How does an antibody grip a surface that is partly oily and partly charged? Our target, a bacterial PIN domain-containing protein, presents helices and loops where hydrophobic side chains lie near acidic and basic ones. Burying the former is generally favorable, but covering a charge costs energy unless a partner replaces the lost water. Every structure and every shift in binding that follows comes from computation, with nothing measured.

The target sequence: MIYLLDTDHISLIQRESGEAYHTLVTHMAQHSPTDIAFSIVSMHEQVLGCHTFINRARRSSDVIEGYDMLAQVLRDFSAVPVLPFDVSAAIVFDRLVDQRVRIGRMDLRIASIALSRDMVSVTRNASDFSKVPGLRIEDWSR

The starting antibody Fv: VH: QVQLVQSGAEVKKPGASVKVSCKASGYDFLWEVIHWVRQAPGQGLEWMGYIRIYNGKTKYNEKFKGKATMTSDTSASTAYMELSSLRSDDTAVYYCARSHVFRILKLHYWGQGTTVTVSS VL: DIVMTQSPSTLSASVGDRVTITCKASQSISKNLAWYQQKPGKAPKLLISDASTLRSGVPSRFSGSGSGTEFTLTISSLQPDDFATYFCQQGLGIPATFGQGTKLEIK

Numbering runs sequentially along each chain, and antibody residues are marked heavy or light. We compare each variant with the reference, the best design so far, beginning with this Fv.

## Variant 1: heavy 102, light 91

Heavy Phe102Leu with light Gly91Asp is predicted to bind more weakly. In the reference, heavy Phe102 reaches from CDR-H3 to target Ile13, Met28, Phe38 and Val80, while light Gly91 has no lasting contact. The variant cannot be placed reliably on the target, so we cannot say what becomes of that packing or which change is responsible.

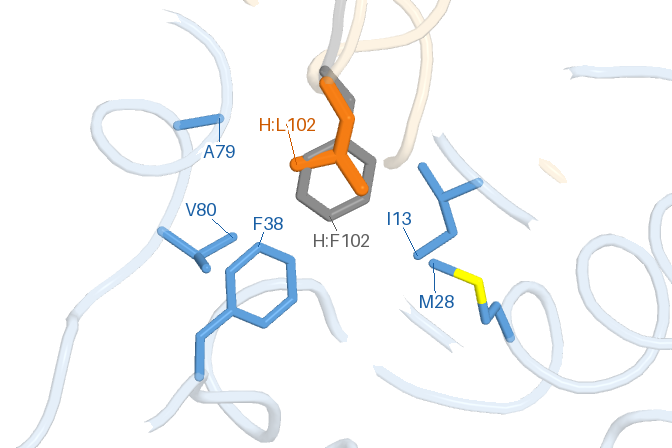
Heavy Phe102Leu, with the old side chain gray, the new one orange, and target Ile13, Met28, Phe38 and Val80 blue. Throughout, dashed lines are the polar contacts of just the one model drawn; the text follows the consensus of the predictions, so the two can differ.

## Variant 2: heavy 54, light 28

Heavy Tyr54Asp with light Ser28Arg comes out ahead in the prediction and becomes the reference. In CDR-L1, the arginine forms a salt bridge with target Asp68, where serine had no regular partner. Heavy 54 stays against target Pro33, heavy Arg52 gains a hydrogen bond to the backbone of target Ala79, and heavy Tyr27 takes over from heavy Asp28 against target Ala29. The charge pair plausibly helps, though neither change is tested alone.

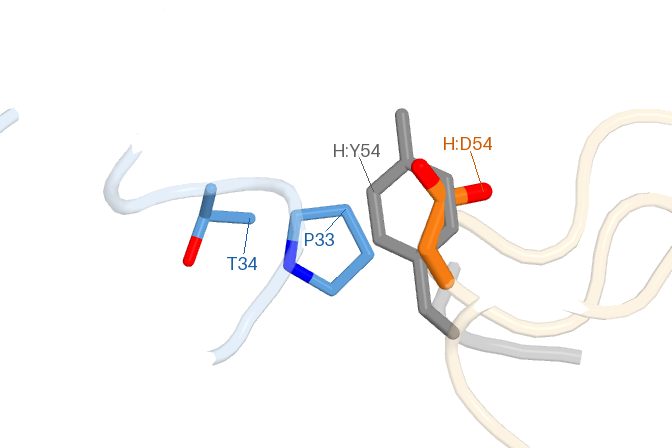
Heavy Tyr54Asp beside target Pro33 and Thr34.

## Variant 3: heavy 28 and 106, light 30

Heavy Asp28Gly/Lys106Arg with light Ser30Ala ranks higher, and we carry all three forward. Before and after, heavy 28 grazes target Ala29, heavy 106 pairs with target Glu16, and light 30 rests on target Asp68. These unchanged contacts do not explain the gain.

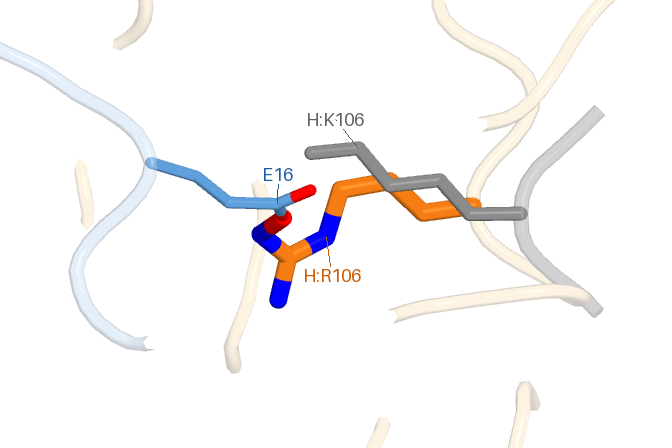
Heavy Lys106Arg beside target Glu16.

## Variant 4: heavy 102

On its own, heavy Phe102Leu ranks lower. Phenylalanine spans target Ile13, Met28, Phe38, Ala79 and Val80, whereas leucine keeps only Ile13 and Val80. Both are hydrophobic, so the broad ring probably covers this patch better. New contacts from heavy His108 and light Arg55 to target Glu16 do not make up the difference.

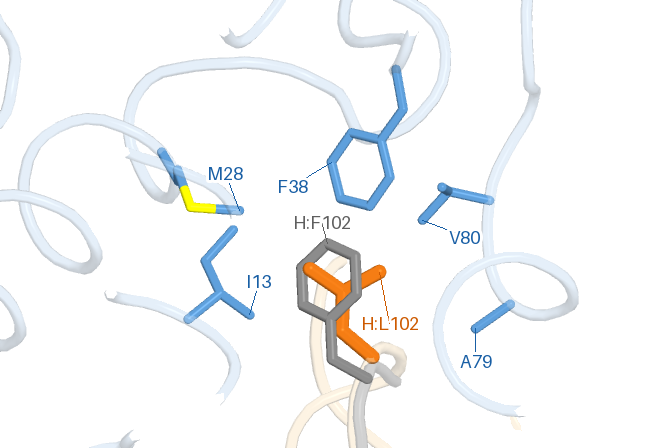
Heavy Phe102Leu among target Ile13, Met28, Phe38, Ala79 and Val80.

## Variant 5: heavy 28 and 103

Heavy Gly28Ala/Arg103Glu comes out far behind in the prediction. Reversing the charge at heavy 103 removes its salt bridge to target Asp76 and leaves an acid against target Glu16, a likely source of repulsion. Alanine only brushes target Ala29, as glycine does, but nearby heavy Trp31 loses its hydrogen bonds to the target backbone. Either change may contribute.

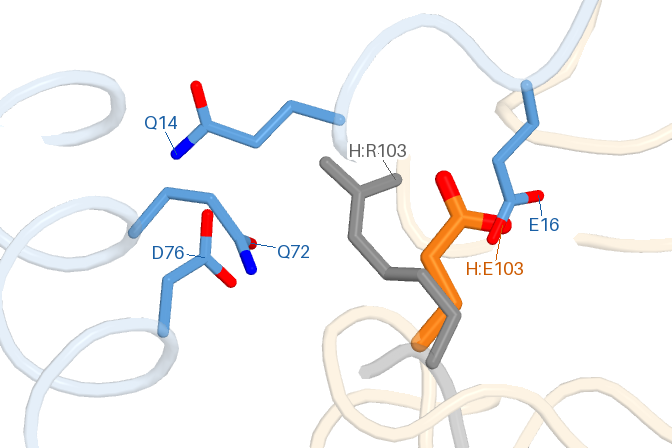
Heavy Arg103Glu with target Gln14, Glu16, Gln72 and Asp76.

## Variant 6: heavy 104

With heavy Ile104Pro, the antibody is predicted to bind more tightly, giving us a new reference. Neither residue holds a contact with the target, although heavy Leu30 now meets target Ser32. Proline restricts the backbone, so it may steady CDR-H3 next to heavy Phe102 and Arg103. That is an inference the contacts cannot confirm.

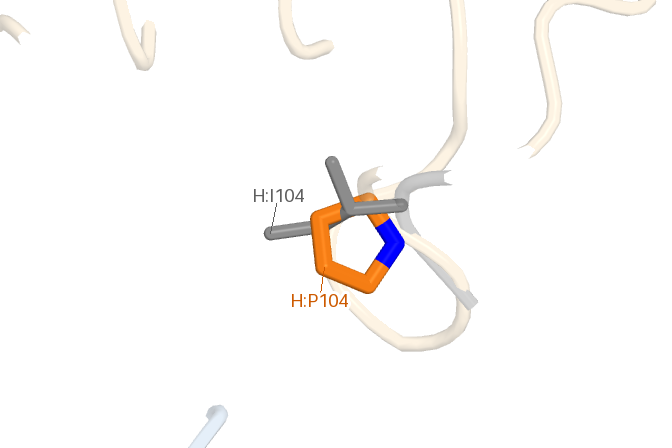
Heavy Ile104Pro, with no target residue near enough to draw.

## Variant 7: heavy 31

Heavy Trp31Met ranks far lower. This CDR-H1 tryptophan lies against target Met28, Ser32, Pro33 and Ile36, and hydrogen-bonds to the backbone of target Met28 and His31. Methionine retains only Pro33, the antibody shifts, and heavy Arg103 loses its salt bridge to target Glu16. A flexible chain with no side-chain donor apparently cannot stand in for the indole ring.

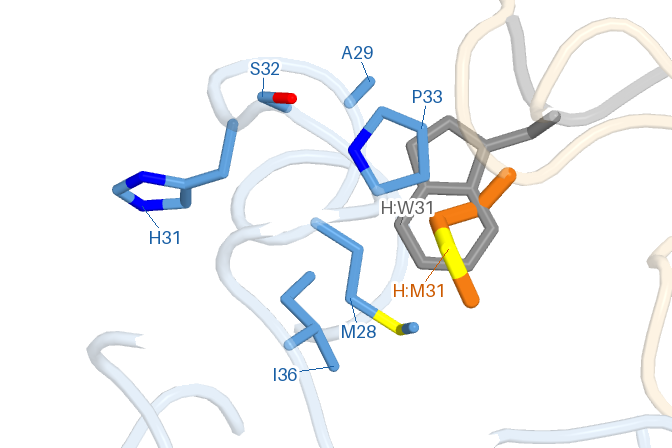
Heavy Trp31Met with target Met28, His31, Ser32, Pro33 and Ile36.

## Variant 8: heavy 31, 100 and 102

Heavy Trp31Arg/His100Leu/Phe102Leu is predicted to bind far more weakly. Arginine keeps none of tryptophan's contacts, and the antibody moves. Heavy Leu102 touches target Ile13 and Asp76 but leaves Phe38, Ala79 and Val80, while heavy 100 trades a faint touch on target Met28 for packing against Tyr21. Losing the tryptophan and phenylalanine together probably outweighs that new contact.

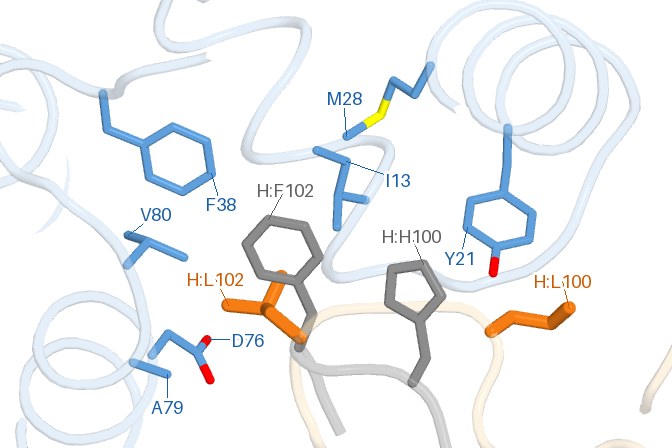
Heavy His100Leu/Phe102Leu with target Ile13, Tyr21, Met28, Phe38 and Asp76.

## Variant 9: heavy 28 and 31

The prediction puts heavy Gly28Ser/Trp31Phe far behind. Serine still just skims target Ala29. Phenylalanine, however, leaves tryptophan's site for target Phe38 and Pro81 as the antibody repositions, and the hydrogen bonds from heavy 31 disappear. Phenylalanine lacks the indole NH, which suggests that aromatic character is not enough, though the serine may also matter.

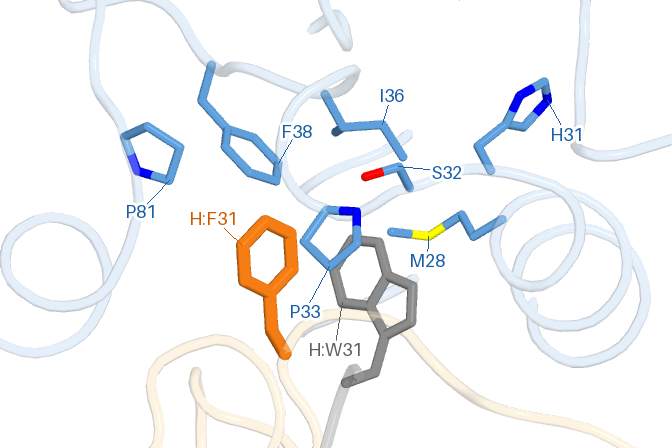
Heavy Trp31Phe with target Met28, His31, Pro33, Phe38 and Pro81.

## Variant 10: heavy 102 and 103

Heavy Phe102Asn/Arg103His ranks much lower. A small polar amide replaces the ring on the hydrophobic patch, and a shorter, mostly neutral histidine replaces the arginine bridging target Glu16 and Asp76. Both look chemically costly, but the modelled complex is too uncertain to show their new contacts.

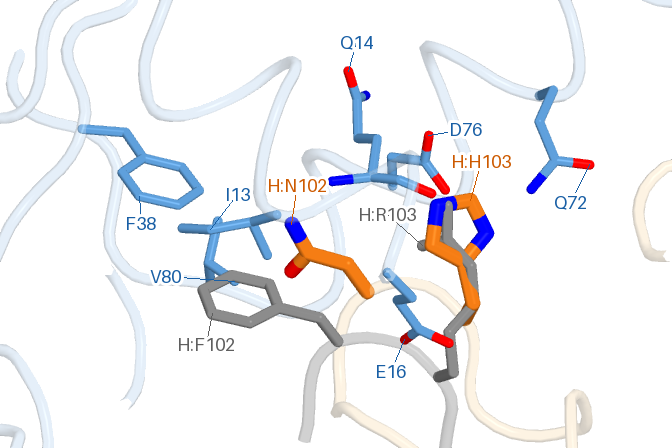
Heavy Phe102Asn/Arg103His with target Ile13, Glu16, Phe38, Asp76 and Val80.

## Variant 11: heavy 108

Heavy His108Thr comes out about level in the prediction, so we keep histidine. Neither side chain consistently reaches the target, which fits the lack of a clear effect at this CDR-H3 position.

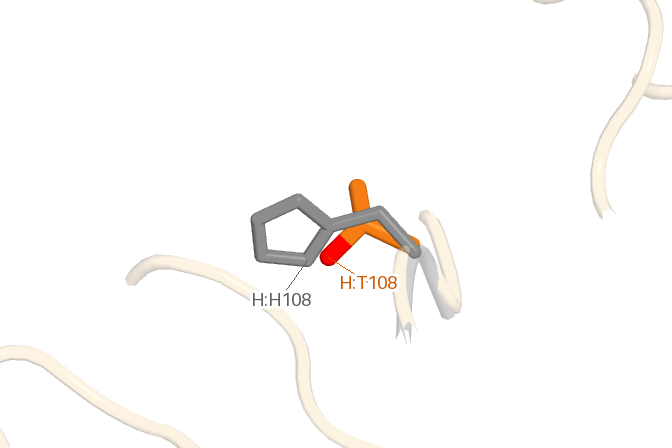
Heavy His108Thr, with no target residue within drawing range.

## Variant 12: heavy 28 and 31

With heavy Gly28Phe/Trp31Ser, binding is predicted to be much weaker. Serine manages only a glancing contact with target Pro33, and the new phenylalanine merely brushes target Val25, Met28 and Ala29. The antibody shifts, and heavy Leu30 and Asp54 lose their respective contacts with target Ser32 and Pro33. A ring elsewhere in CDR-H1 does not seem to replace the tryptophan.

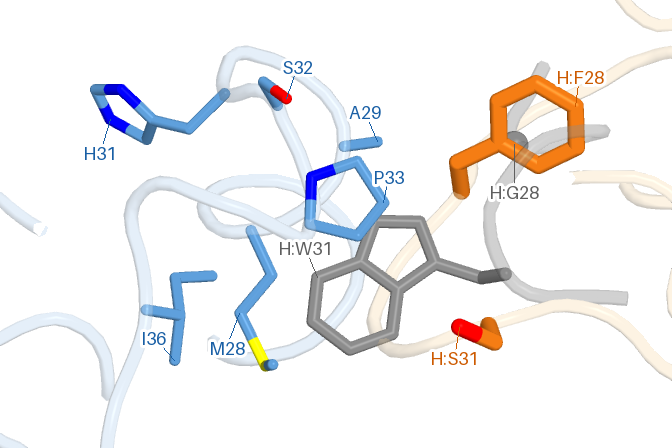
Heavy Gly28Phe/Trp31Ser with target Met28, Ala29, His31, Pro33 and Ile36.

## Variant 13: heavy 30 and 106, light 92

Heavy Leu30Asn/Arg106Asp with light Leu92Arg ranks far below the reference. Heavy 106 loses its salt bridge to target Glu16, as does heavy Arg103, and heavy 30 keeps target Pro33 but loses Ser32. Where light Leu92 lies against target Arg75, arginine adds a backbone hydrogen bond but brings positive charges together. Mismatched charge is a plausible cause, though we cannot divide the loss among the changes.

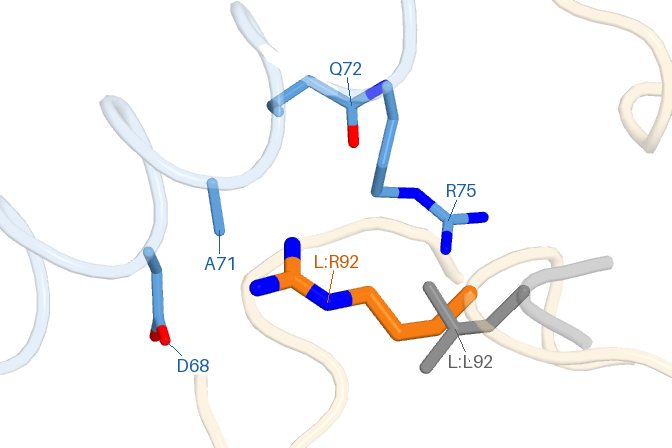
Light Leu92Arg with target Asp68, Ala71, Gln72 and Arg75.

## Variant 14: heavy 28, 52 and 54

Heavy Gly28Tyr/Arg52Ile/Asp54Leu falls far behind in the prediction. In CDR-H2, isoleucine gives up arginine's hydrogen bond to the backbone of target Ala79, while leucine stays on target Pro33. Tyrosine reaches target Val25, but heavy Trp31 loses its hydrogen bonds. The missing polar contacts may explain the result, with bulk at heavy 28 perhaps disturbing CDR-H1.

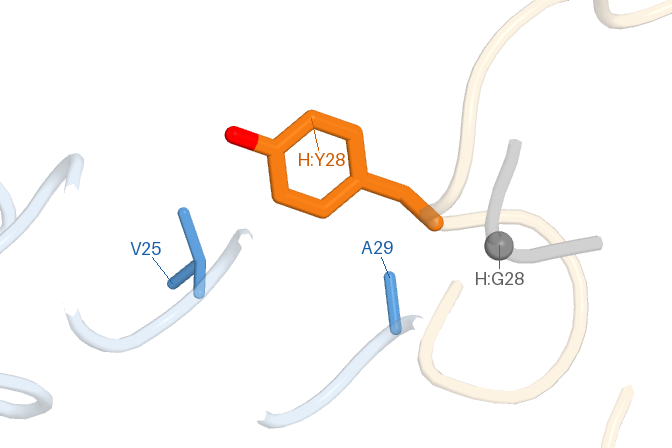
Heavy Gly28Tyr beside target Val25 and Ala29.

## Variant 15: heavy 31 and 54

Heavy Trp31Phe/Asp54Gly is predicted to bind much more weakly. The antibody moves, phenylalanine settles on target Phe38, Val80 and Pro81 without tryptophan's hydrogen bonds, and glycine lets go of target Pro33. The resemblance to variant 9, despite a different accompanying change, points toward the missing indole.

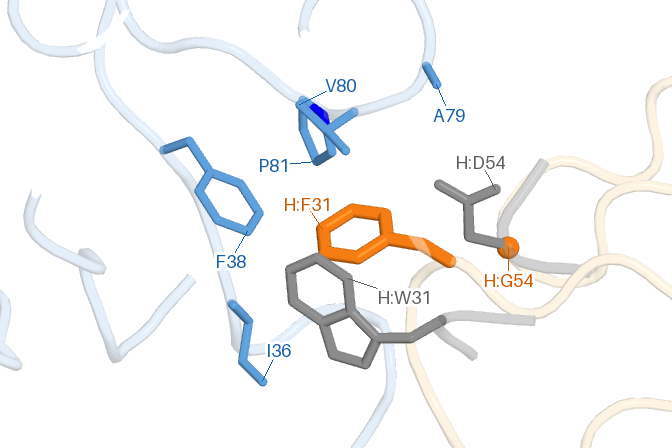
Heavy Trp31Phe/Asp54Gly, with the old binder laid onto the new pose, near target Ile36, Phe38, Val80 and Pro81.

## What the target wants

The best design is variant 6, which ranks far above the start and has a confidently predicted interface. It carries heavy Asp28Gly/Tyr54Asp/Ile104Pro/Lys106Arg and light Ser28Arg/Ser30Ala.

Its sequence: VH: QVQLVQSGAEVKKPGASVKVSCKASGYGFLWEVIHWVRQAPGQGLEWMGYIRIDNGKTKYNEKFKGKATMTSDTSASTAYMELSSLRSDDTAVYYCARSHVFRPLRLHYWGQGTTVTVSS VL: DIVMTQSPSTLSASVGDRVTITCKASQRIAKNLAWYQQKPGKAPKLLISDASTLRSGVPSRFSGSGSGTEFTLTISSLQPDDFATYFCQQGLGIPATFGQGTKLEIK

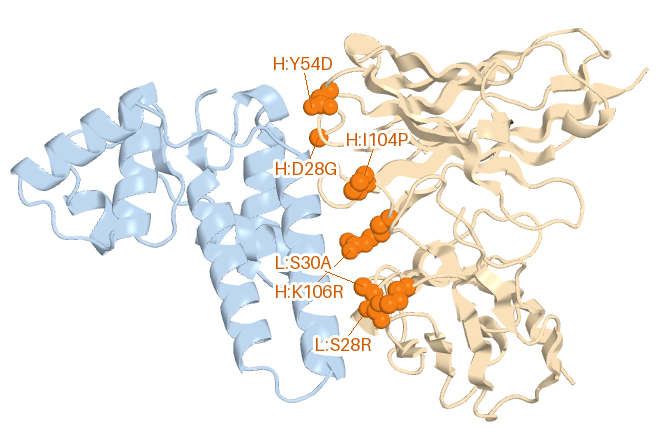
The whole complex, with the target pale blue, the binder pale orange, and side chains that differ from the start as orange spheres.

The predictions favor aromatic anchors: tryptophan at heavy 31, which both packs and hydrogen-bonds to the target backbone, and phenylalanine at heavy 102, spread over target Ile13, Phe38 and Val80. They also favor proline at heavy 104, possibly for loop shape. Each of these preferences is supported by an isolated change.

Around the anchors, where the evidence comes from combined changes, they favor arginines: heavy 103 and 106 facing target Glu16, with 103 also reaching Asp76, light 28 facing target Asp68, and heavy 52 at the backbone of target Ala79. Glycine at heavy 28 is the cautious choice, since its replacements never appear alone.

The things to avoid, by these predictions, are shrinking either anchor, placing acids at heavy 103 or 106, and probably setting a positive charge beside target Arg75. New contacts elsewhere repeatedly fail to repay the loss of an anchor.